Mutating a minibinder against a universal stress protein

The target is a universal stress protein from Paracoccaceae: MFKSILVPIDLNHEETWTEALPLAVRMARESGAALHVTSVVPDFGSAIVQSYFPADFETKALERAESELERIVAEAVPADLKYQLHLEHGSIRKHIMDQVRATGADLIIMAAHAPDQFREILVGSHADWIVRHAPVSVFVVRSPAP

The starting binder has 66 residues: GRIFVEIYLRRGGYEVVARIPLPTFRAMLENGEFVPFIDAVRAYLEEMSDTPEEFEVEMRLVREEQ

Computed backbone of the complex, before any changes:
Amino acid sequence: MFKSILVPIDLNHEETWTEALPLAVRMARESGAALHVTSVVPDFGSAIVQSYFPADFETKALERAESELERIVAEAVPADLKYQLHLEHGSIRKHIMDQVRATGADLIIMAAHAPDQFREILVGSHADWIVRHAPVSVFVVRSPAP
Amino acid sequence: GRIFVEIYLRRGGYEVVARIPLPTFRAMLENGEFVPFIDAVRAYLEEMSDTPEEFEVEMRLVREEQ
Repeated sequence: MFKSILVPIDLNHEETWTEALPLAVRMARESGAALHVTSVVPDFGSAIVQSYFPADFETKALERAESELERIVAEAVPADLKYQLHLEHGSIRKHIMDQVRATGADLIIMAAHAPDQFREILVGSHADWIVRHAPVSVFVVRSPAP
Repeated sequence: GRIFVEIYLRRGGYEVVARIPLPTFRAMLENGEFVPFIDAVRAYLEEMSDTPEEFEVEMRLVREEQ
């Protein structure tokens, strides 16, 4: 069975973890796989954009994201199951692929949710890209539309 | 391009789509890991959907465009 499971989540869209984490926990228990949960805080791009923000803005954004990730996983993953959390800021696609390499993941589990007008396109685009380009197994969870 | 097995597992409106490289799928069959995989996903779907509907499985072979 799988040995290392990577679960990318979007901290702004709860369905990405409320649907994906329960499946990942079950798969990790069945296989004895290492469980890795990862997220990314997007870069703000150029130095010009960054100069309009307080000097510690990115650090504080990362600290908030880390706290939220810890809360989410503590609620979703049983205390007796070991896991690792991975958080960086940067490009979502690059970060996920870097984490596949770093964790030795042989399975990615992710959720695709019912889209809103523009965010649906972006979220679906990332999931579709990962499915098409990942060199490992990918499970996509879909829920009924609300 | 590479060949994948796509497995669609459904219950109660929930769906898991497993996309598995063919060599990995063959290894799962050879090692007796396919049935435990299906059972784990079935149990997940039973937890996510409180419905009497049956568990459905569909499989396809797909080629990666490259």

The site centers on the target's strand from Ser137 to Arg142, which pairs with the binder's second strand through backbone hydrogen bonds. Alongside it, the binder's second helix lies against a target helix carrying Glu19, Leu23, Arg26 and Glu30, and reaches the target's Met1. All structures and outcomes here are computed predictions, not assay measurements. Each round mutates the working design, meaning the best binder so far.

Q: What does Ala40→Trp + Met48→Asn do to the starting binder?

A: Predicted affinity is far lower, and both mutations are dropped. In the binder's second helix, Ala40 sits against target Arg26 and Glu30, and Met48 against target Glu19. The variant has no reliable placement. Tryptophan may be too bulky, or asparagine may give up useful packing, but the two effects cannot be separated.

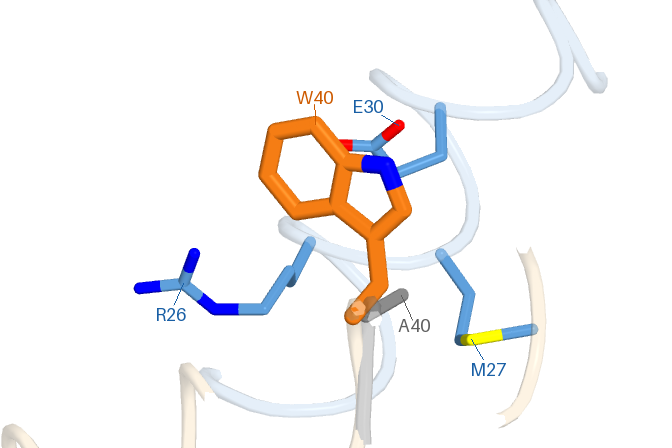
Ala40→Trp, overlaid on the earlier pose, near target Arg26, Met27 and Glu30, with the old side chain gray, the new one orange and target residues blue. Throughout, dashed lines are the polar contacts of just the one model drawn; the text goes by what most predictions agree on, which may be fewer bonds.

Q: How does Pro21→Arg + Val41→Ser fare?

A: It comes out far behind in the prediction, so the starting binder stays. Binder Pro21, in the pairing strand, rests on target Val136 and Ser137, while Val41, in the second helix, grazes target Leu23. Making both polar plausibly removes hydrophobic packing, though the new complex is too uncertain to show it.

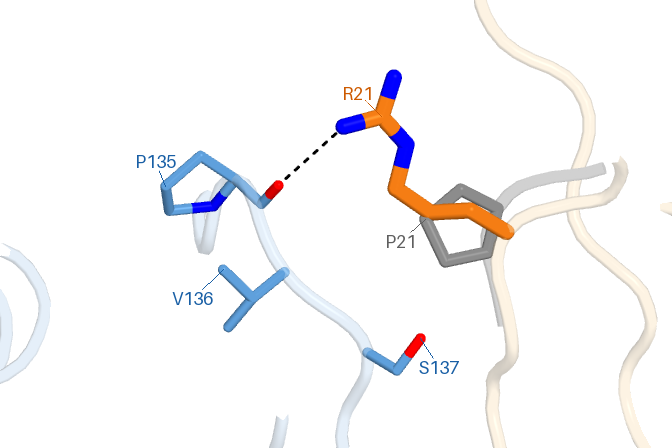
Pro21→Arg beside target Pro135, Val136 and Ser137.

Q: What happens with Val16→Pro + Glu33→Arg + Val41→Ile?

A: Computed binding goes down sharply, and nothing is kept. Binder Val16 packs against target Leu23, which Val41 only brushes, and binder Glu33 hydrogen-bonds to the backbone of target Met1. No dependable arrangement replaces these contacts. Proline tends to disrupt strands and arginine reverses the charge at position 33, so there is more than one suspect.

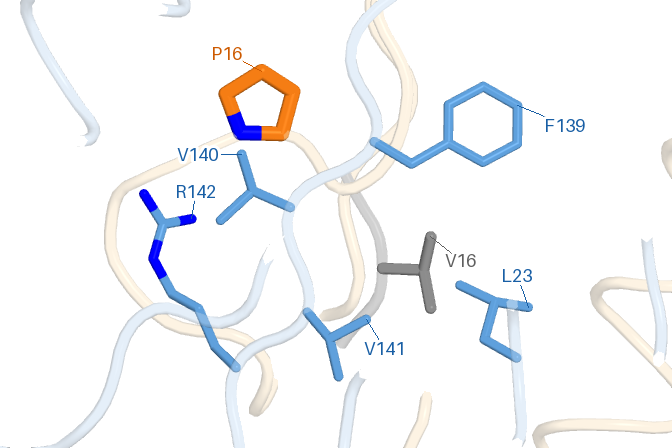
Val16→Pro, overlaid on the earlier pose, with target Leu23 and Phe139 through Arg142.

Q: What about Glu15→Asp + Phe37→Tyr?

A: Predicted affinity is much lower, and the working design stands. Binder Glu15 holds target Arg142 by a backbone hydrogen bond and a salt bridge, while binder Phe37 lies on target Met1 and Phe139. The variant cannot be placed with confidence. Aspartate may have too little reach, or tyrosine's hydroxyl may fit poorly among nonpolar groups.

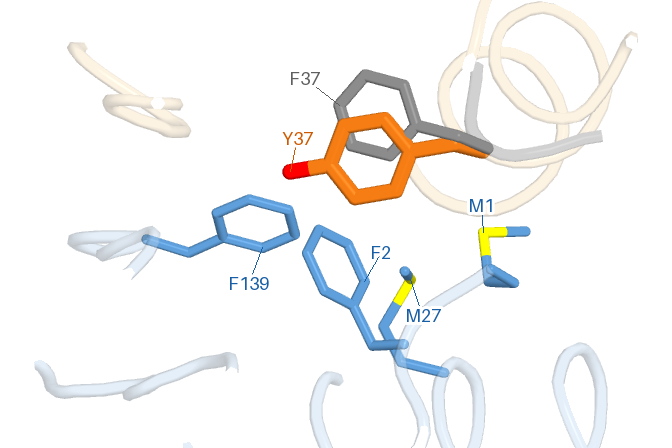
Phe37→Tyr, overlaid on the earlier pose, among target Met1, Phe2, Met27 and Phe139.

Q: What is the effect of Tyr14→Trp + Glu64→His?

A: The pair comes out ahead in the prediction and enters the working design. In the pairing strand, Tyr14 touches target Ser143 and Pro144; tryptophan keeps these and adds target Glu19, Val141 and Arg142. In the third strand, His64 settles against target Arg132, which glutamate hardly reaches. Binder Val16 also picks up target Val141. Broader packing probably helps, though neither mutation can be credited alone.

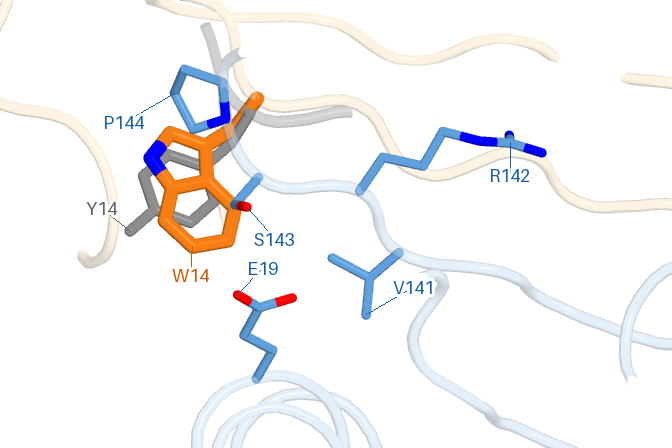
Tyr14→Trp with target Glu19 and Val141 through Pro144.

Q: How does Arg2→Tyr + Trp14→Asp + Pro36→Tyr compare?

A: Computed binding goes down steeply, and all three are discarded. Binder Arg2 and Pro36 only skim target Pro135 and Met1, respectively, whereas Trp14 covers a broad patch. Trading that ring for a small charged group is a likely cause, but the round neither isolates it nor yields a trustworthy complex.

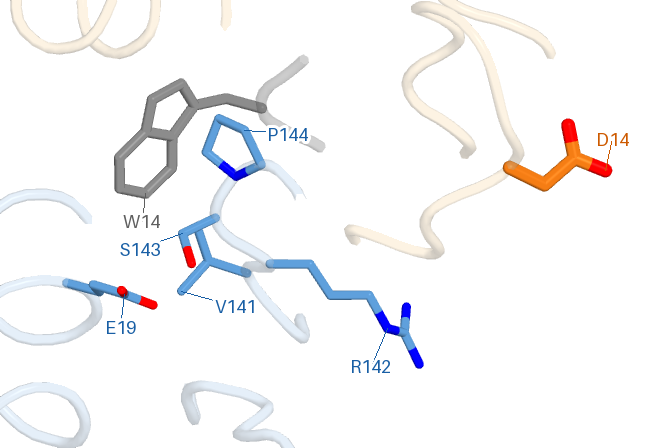
Trp14→Asp, overlaid on the earlier pose, with target Glu19 and Val141 through Pro144.

Q: What does Ala40→His do by itself?

A: Predicted affinity is lower, so alanine stays. In the working design it touches target Glu30. Histidine touches target Arg26 as well, but binder Val16 loses its contact with target Val141. The ring may crowd the gap between the helices and shift the binder, which would also fit the round containing Ala40→Trp.

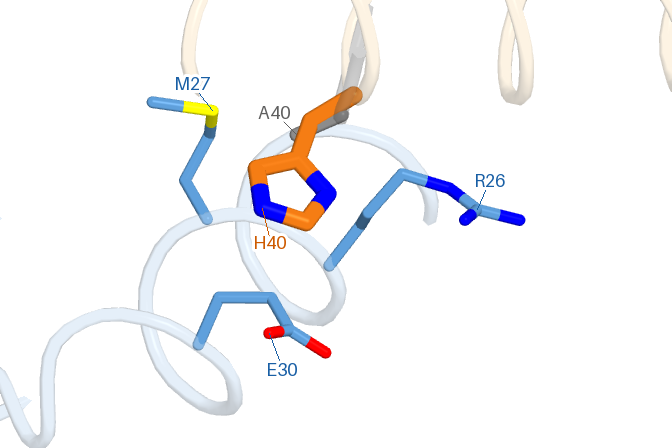
Ala40→His beside target Arg26, Met27 and Glu30.

Q: And Arg19→Trp?

A: Computed binding goes up, and Trp19 is carried forward. This binder strand position keeps its backbone pairing with target Val138 and its packing on target Val131. It gives up a hydrogen bond to the Val131 backbone and gains contact with target Val140, while binder His64 shifts from target Arg132 to Val131. An uncharged residue may suit these valines better, especially with target arginines nearby.

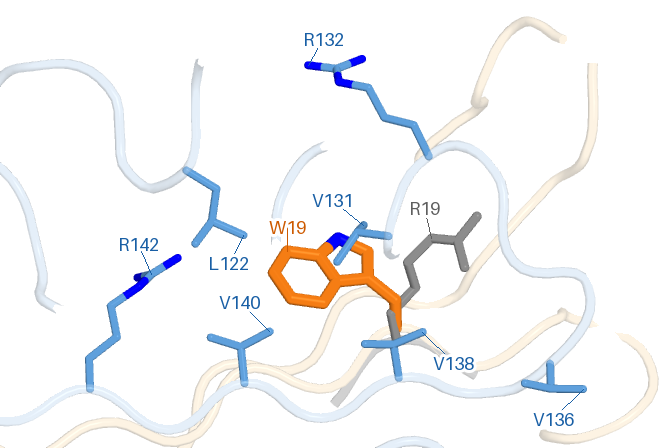
Arg19→Trp among target residues including Val131, Arg132, Val138, Val140 and Arg142.

Q: What follows from Glu15→Tyr?

A: The variant comes out behind in the prediction, and Glu15 is retained. Tyrosine preserves the backbone hydrogen bond to target Arg142 and lies against that residue, but cannot form the salt bridge. Charge pairing at glutamate's reach seems to be worth more here than ring packing.

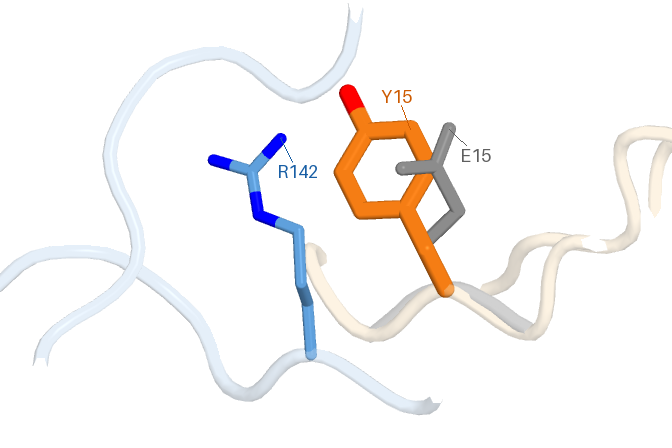
Glu15→Tyr next to target Arg142.

Q: How does Trp19→Tyr + Glu33→Ser + Glu47→Gln turn out?

A: Predicted affinity is about the same, and the working design is unchanged. Binder Tyr19 covers target Val131, Val138 and Val140. Binder Ser33 still touches target Met1 but loses the hydrogen bond, and Gln47 turns the salt bridge with target Arg26 into a hydrogen bond. Binder His64 no longer packs on target Val131. These look like workable substitutes, although gains and losses could be cancelling.

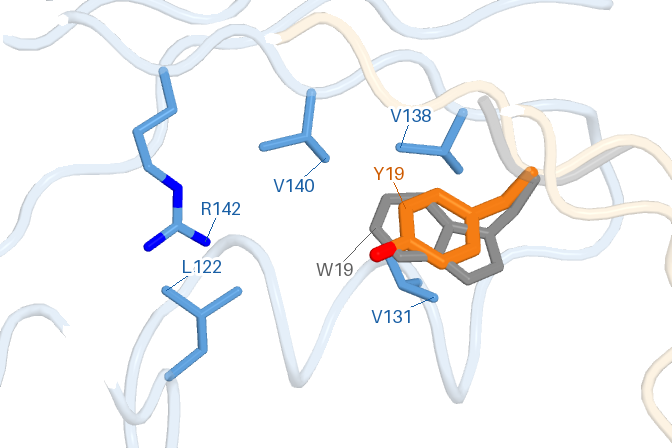
Trp19→Tyr with target Leu122, Val131, Val138, Val140 and Arg142.

Q: What does Phe37→Met + Ala40→Val + Ala43→Gly do in the second helix?

A: Predicted affinity is higher, and all three join the working design. Where Phe37 touches target Phe139, flexible Met37 also reaches target Met1 and Met27. Val40 extends alanine's contact with target Arg26 to target Met27 and Glu30, while Gly43 largely lets go of Arg26. Binder Val16 switches from target Val141 to Phe139. A closer hydrophobic fit around target Met27 is a reasonable explanation, but the gain belongs to the set.

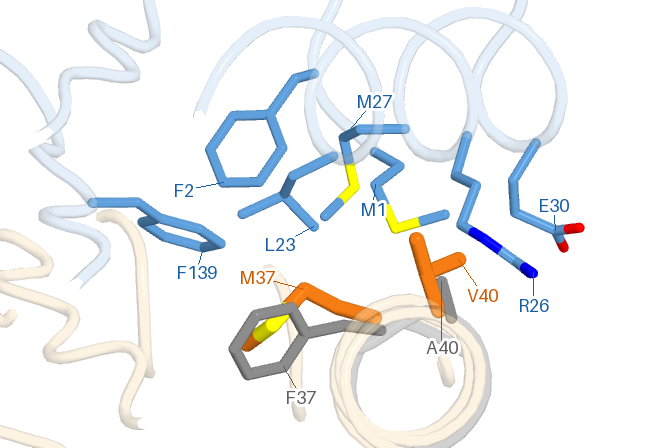
Phe37→Met + Ala40→Val with target Met1, Phe2, Leu23, Arg26, Met27, Glu30 and Phe139.

Q: What happens with Pro36→Ile?

A: Computed binding holds about level, and proline stays. In the second helix, Pro36 just brushes target Met1 and Glu30. Isoleucine packs against both, and binder Glu15 adds packing on target Arg142. The contacts do not explain why this brings no gain.

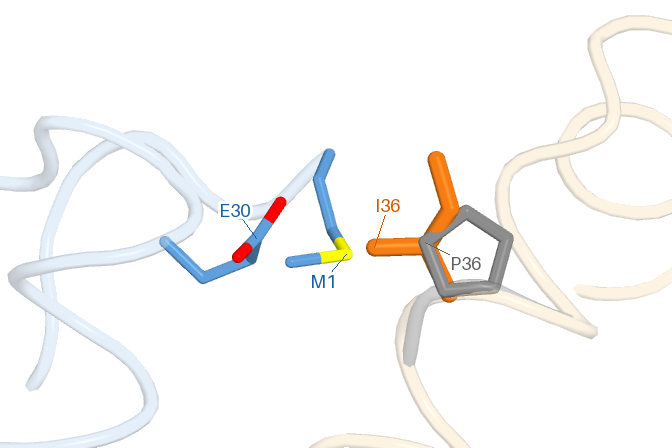
Pro36→Ile beside target Met1 and Glu30.

Q: How does Trp19→Ser fare?

A: It roughly ties in the prediction, so Trp19 remains. Serine keeps the backbone bond to target Val138 but loses the packing on target Val131 and Val140. Binder Met28 gains target Met1, while binder Arg2 and Met37 lose target Pro135 and Met27, respectively. Since so small a residue suffices, the earlier gain at position 19 may owe more to removing arginine than to adding a ring.

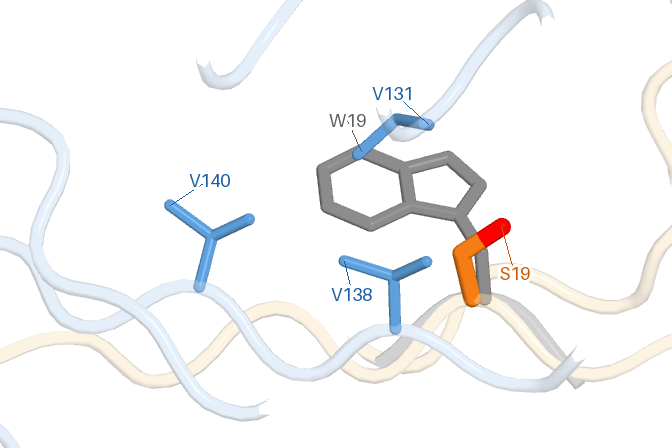
Trp19→Ser with target Val131, Val138 and Val140.

Q: What is the effect of Glu33→Met?

A: Computed binding goes down a long way, and glutamate is kept. Binder Glu33 both touches target Met1 and hydrogen-bonds to its backbone; with methionine, no convincing complex emerges. The lost bond is unlikely to be the whole story, because the Ser33 variant lacks it too. This helix position may need a polar side chain, or at least not a long nonpolar one.

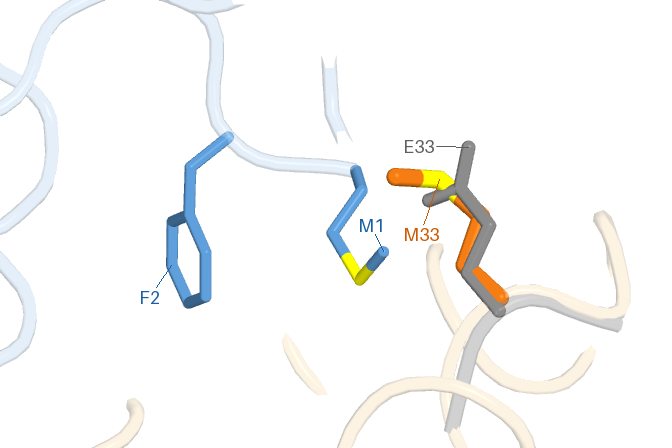
Glu33→Met, overlaid on the earlier pose, near target Met1 and Phe2.

Q: What about Pro21→Glu + Glu33→Pro + Gln66→Glu?

A: This set comes out far behind in the prediction and is dropped. Beforehand, binder Pro21 rests on target Val136 and Ser137, Glu33 holds target Met1, and the binder's terminal Gln66 grazes target Arg132 and His133. The variant's placement is uncertain. A charge at position 21 or a proline in the helix could each do harm, but neither is isolated.

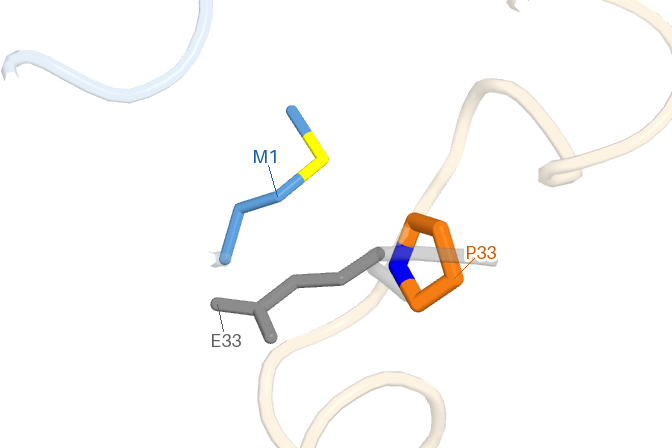
Glu33→Pro, overlaid on the earlier pose, next to target Met1.

Q: How does Phe4→Ile compare?

A: Predicted affinity hardly moves, and the mutation is not adopted. In the binder's first strand, Phe4 only skims target Ala134 and Val136, and isoleucine makes no lasting contact. Binder Arg2 trades packing on target Pro135 for a hydrogen bond to the backbone of target Ala134. Position 4 appears peripheral.

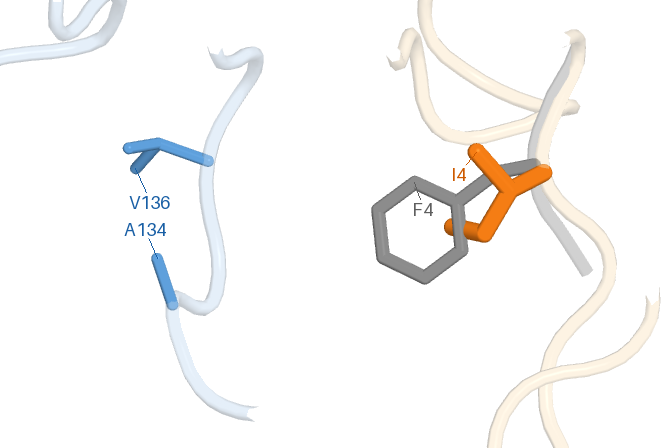
Phe4→Ile near target Ala134 and Val136.

The best design overall carries Tyr14→Trp + Arg19→Trp + Phe37→Met + Ala40→Val + Ala43→Gly + Glu64→His. Its predicted affinity is far higher than the starting binder's, and its interface is modelled with confidence.

Its sequence is: GRIFVEIYLRRGGWEVVAWIPLPTFRAMLENGEFVPMIDVVRGYLEEMSDTPEEFEVEMRLVRHEQ

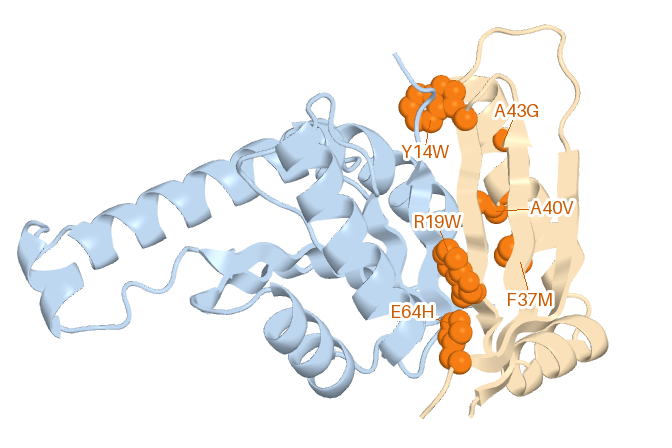
The whole final complex, with the target pale blue, the binder pale orange and side chains that differ from the start as orange spheres.

Q: What does this target want from a binder?

A: The predictions favor a strand whose positions 15, 17 and 19 pair with the backbone of target Arg142, Val140 and Val138. They favor glutamate at binder position 15 for the salt bridge and an uncharged residue at 19, where size matters little. Nonpolar binder residues 16, 18 and 20 cover target Phe139, with Pro21 on target Val136 and Ser137. Binder Trp14, spread over the end of the target strand, is favored together with His64.

On the binder's helix, the predictions favor Met37, Val40 and Gly43 as a set, with the first two meeting target Met27. Binder Tyr44 lies on target Pro22, Leu23 and Val141, though it is never varied. Polar binder residues at 33 and 47 meet target Met1 and Arg26, respectively.

Single mutations argue against tyrosine at binder position 15, arginine at 19, methionine at 33 and histidine at 40. With less certainty, because they come in combinations, the predictions also disfavor aspartate at 14 or 15, proline at 16, a charge at 21, arginine or proline at 33, tyrosine at 37 and tryptophan at 40.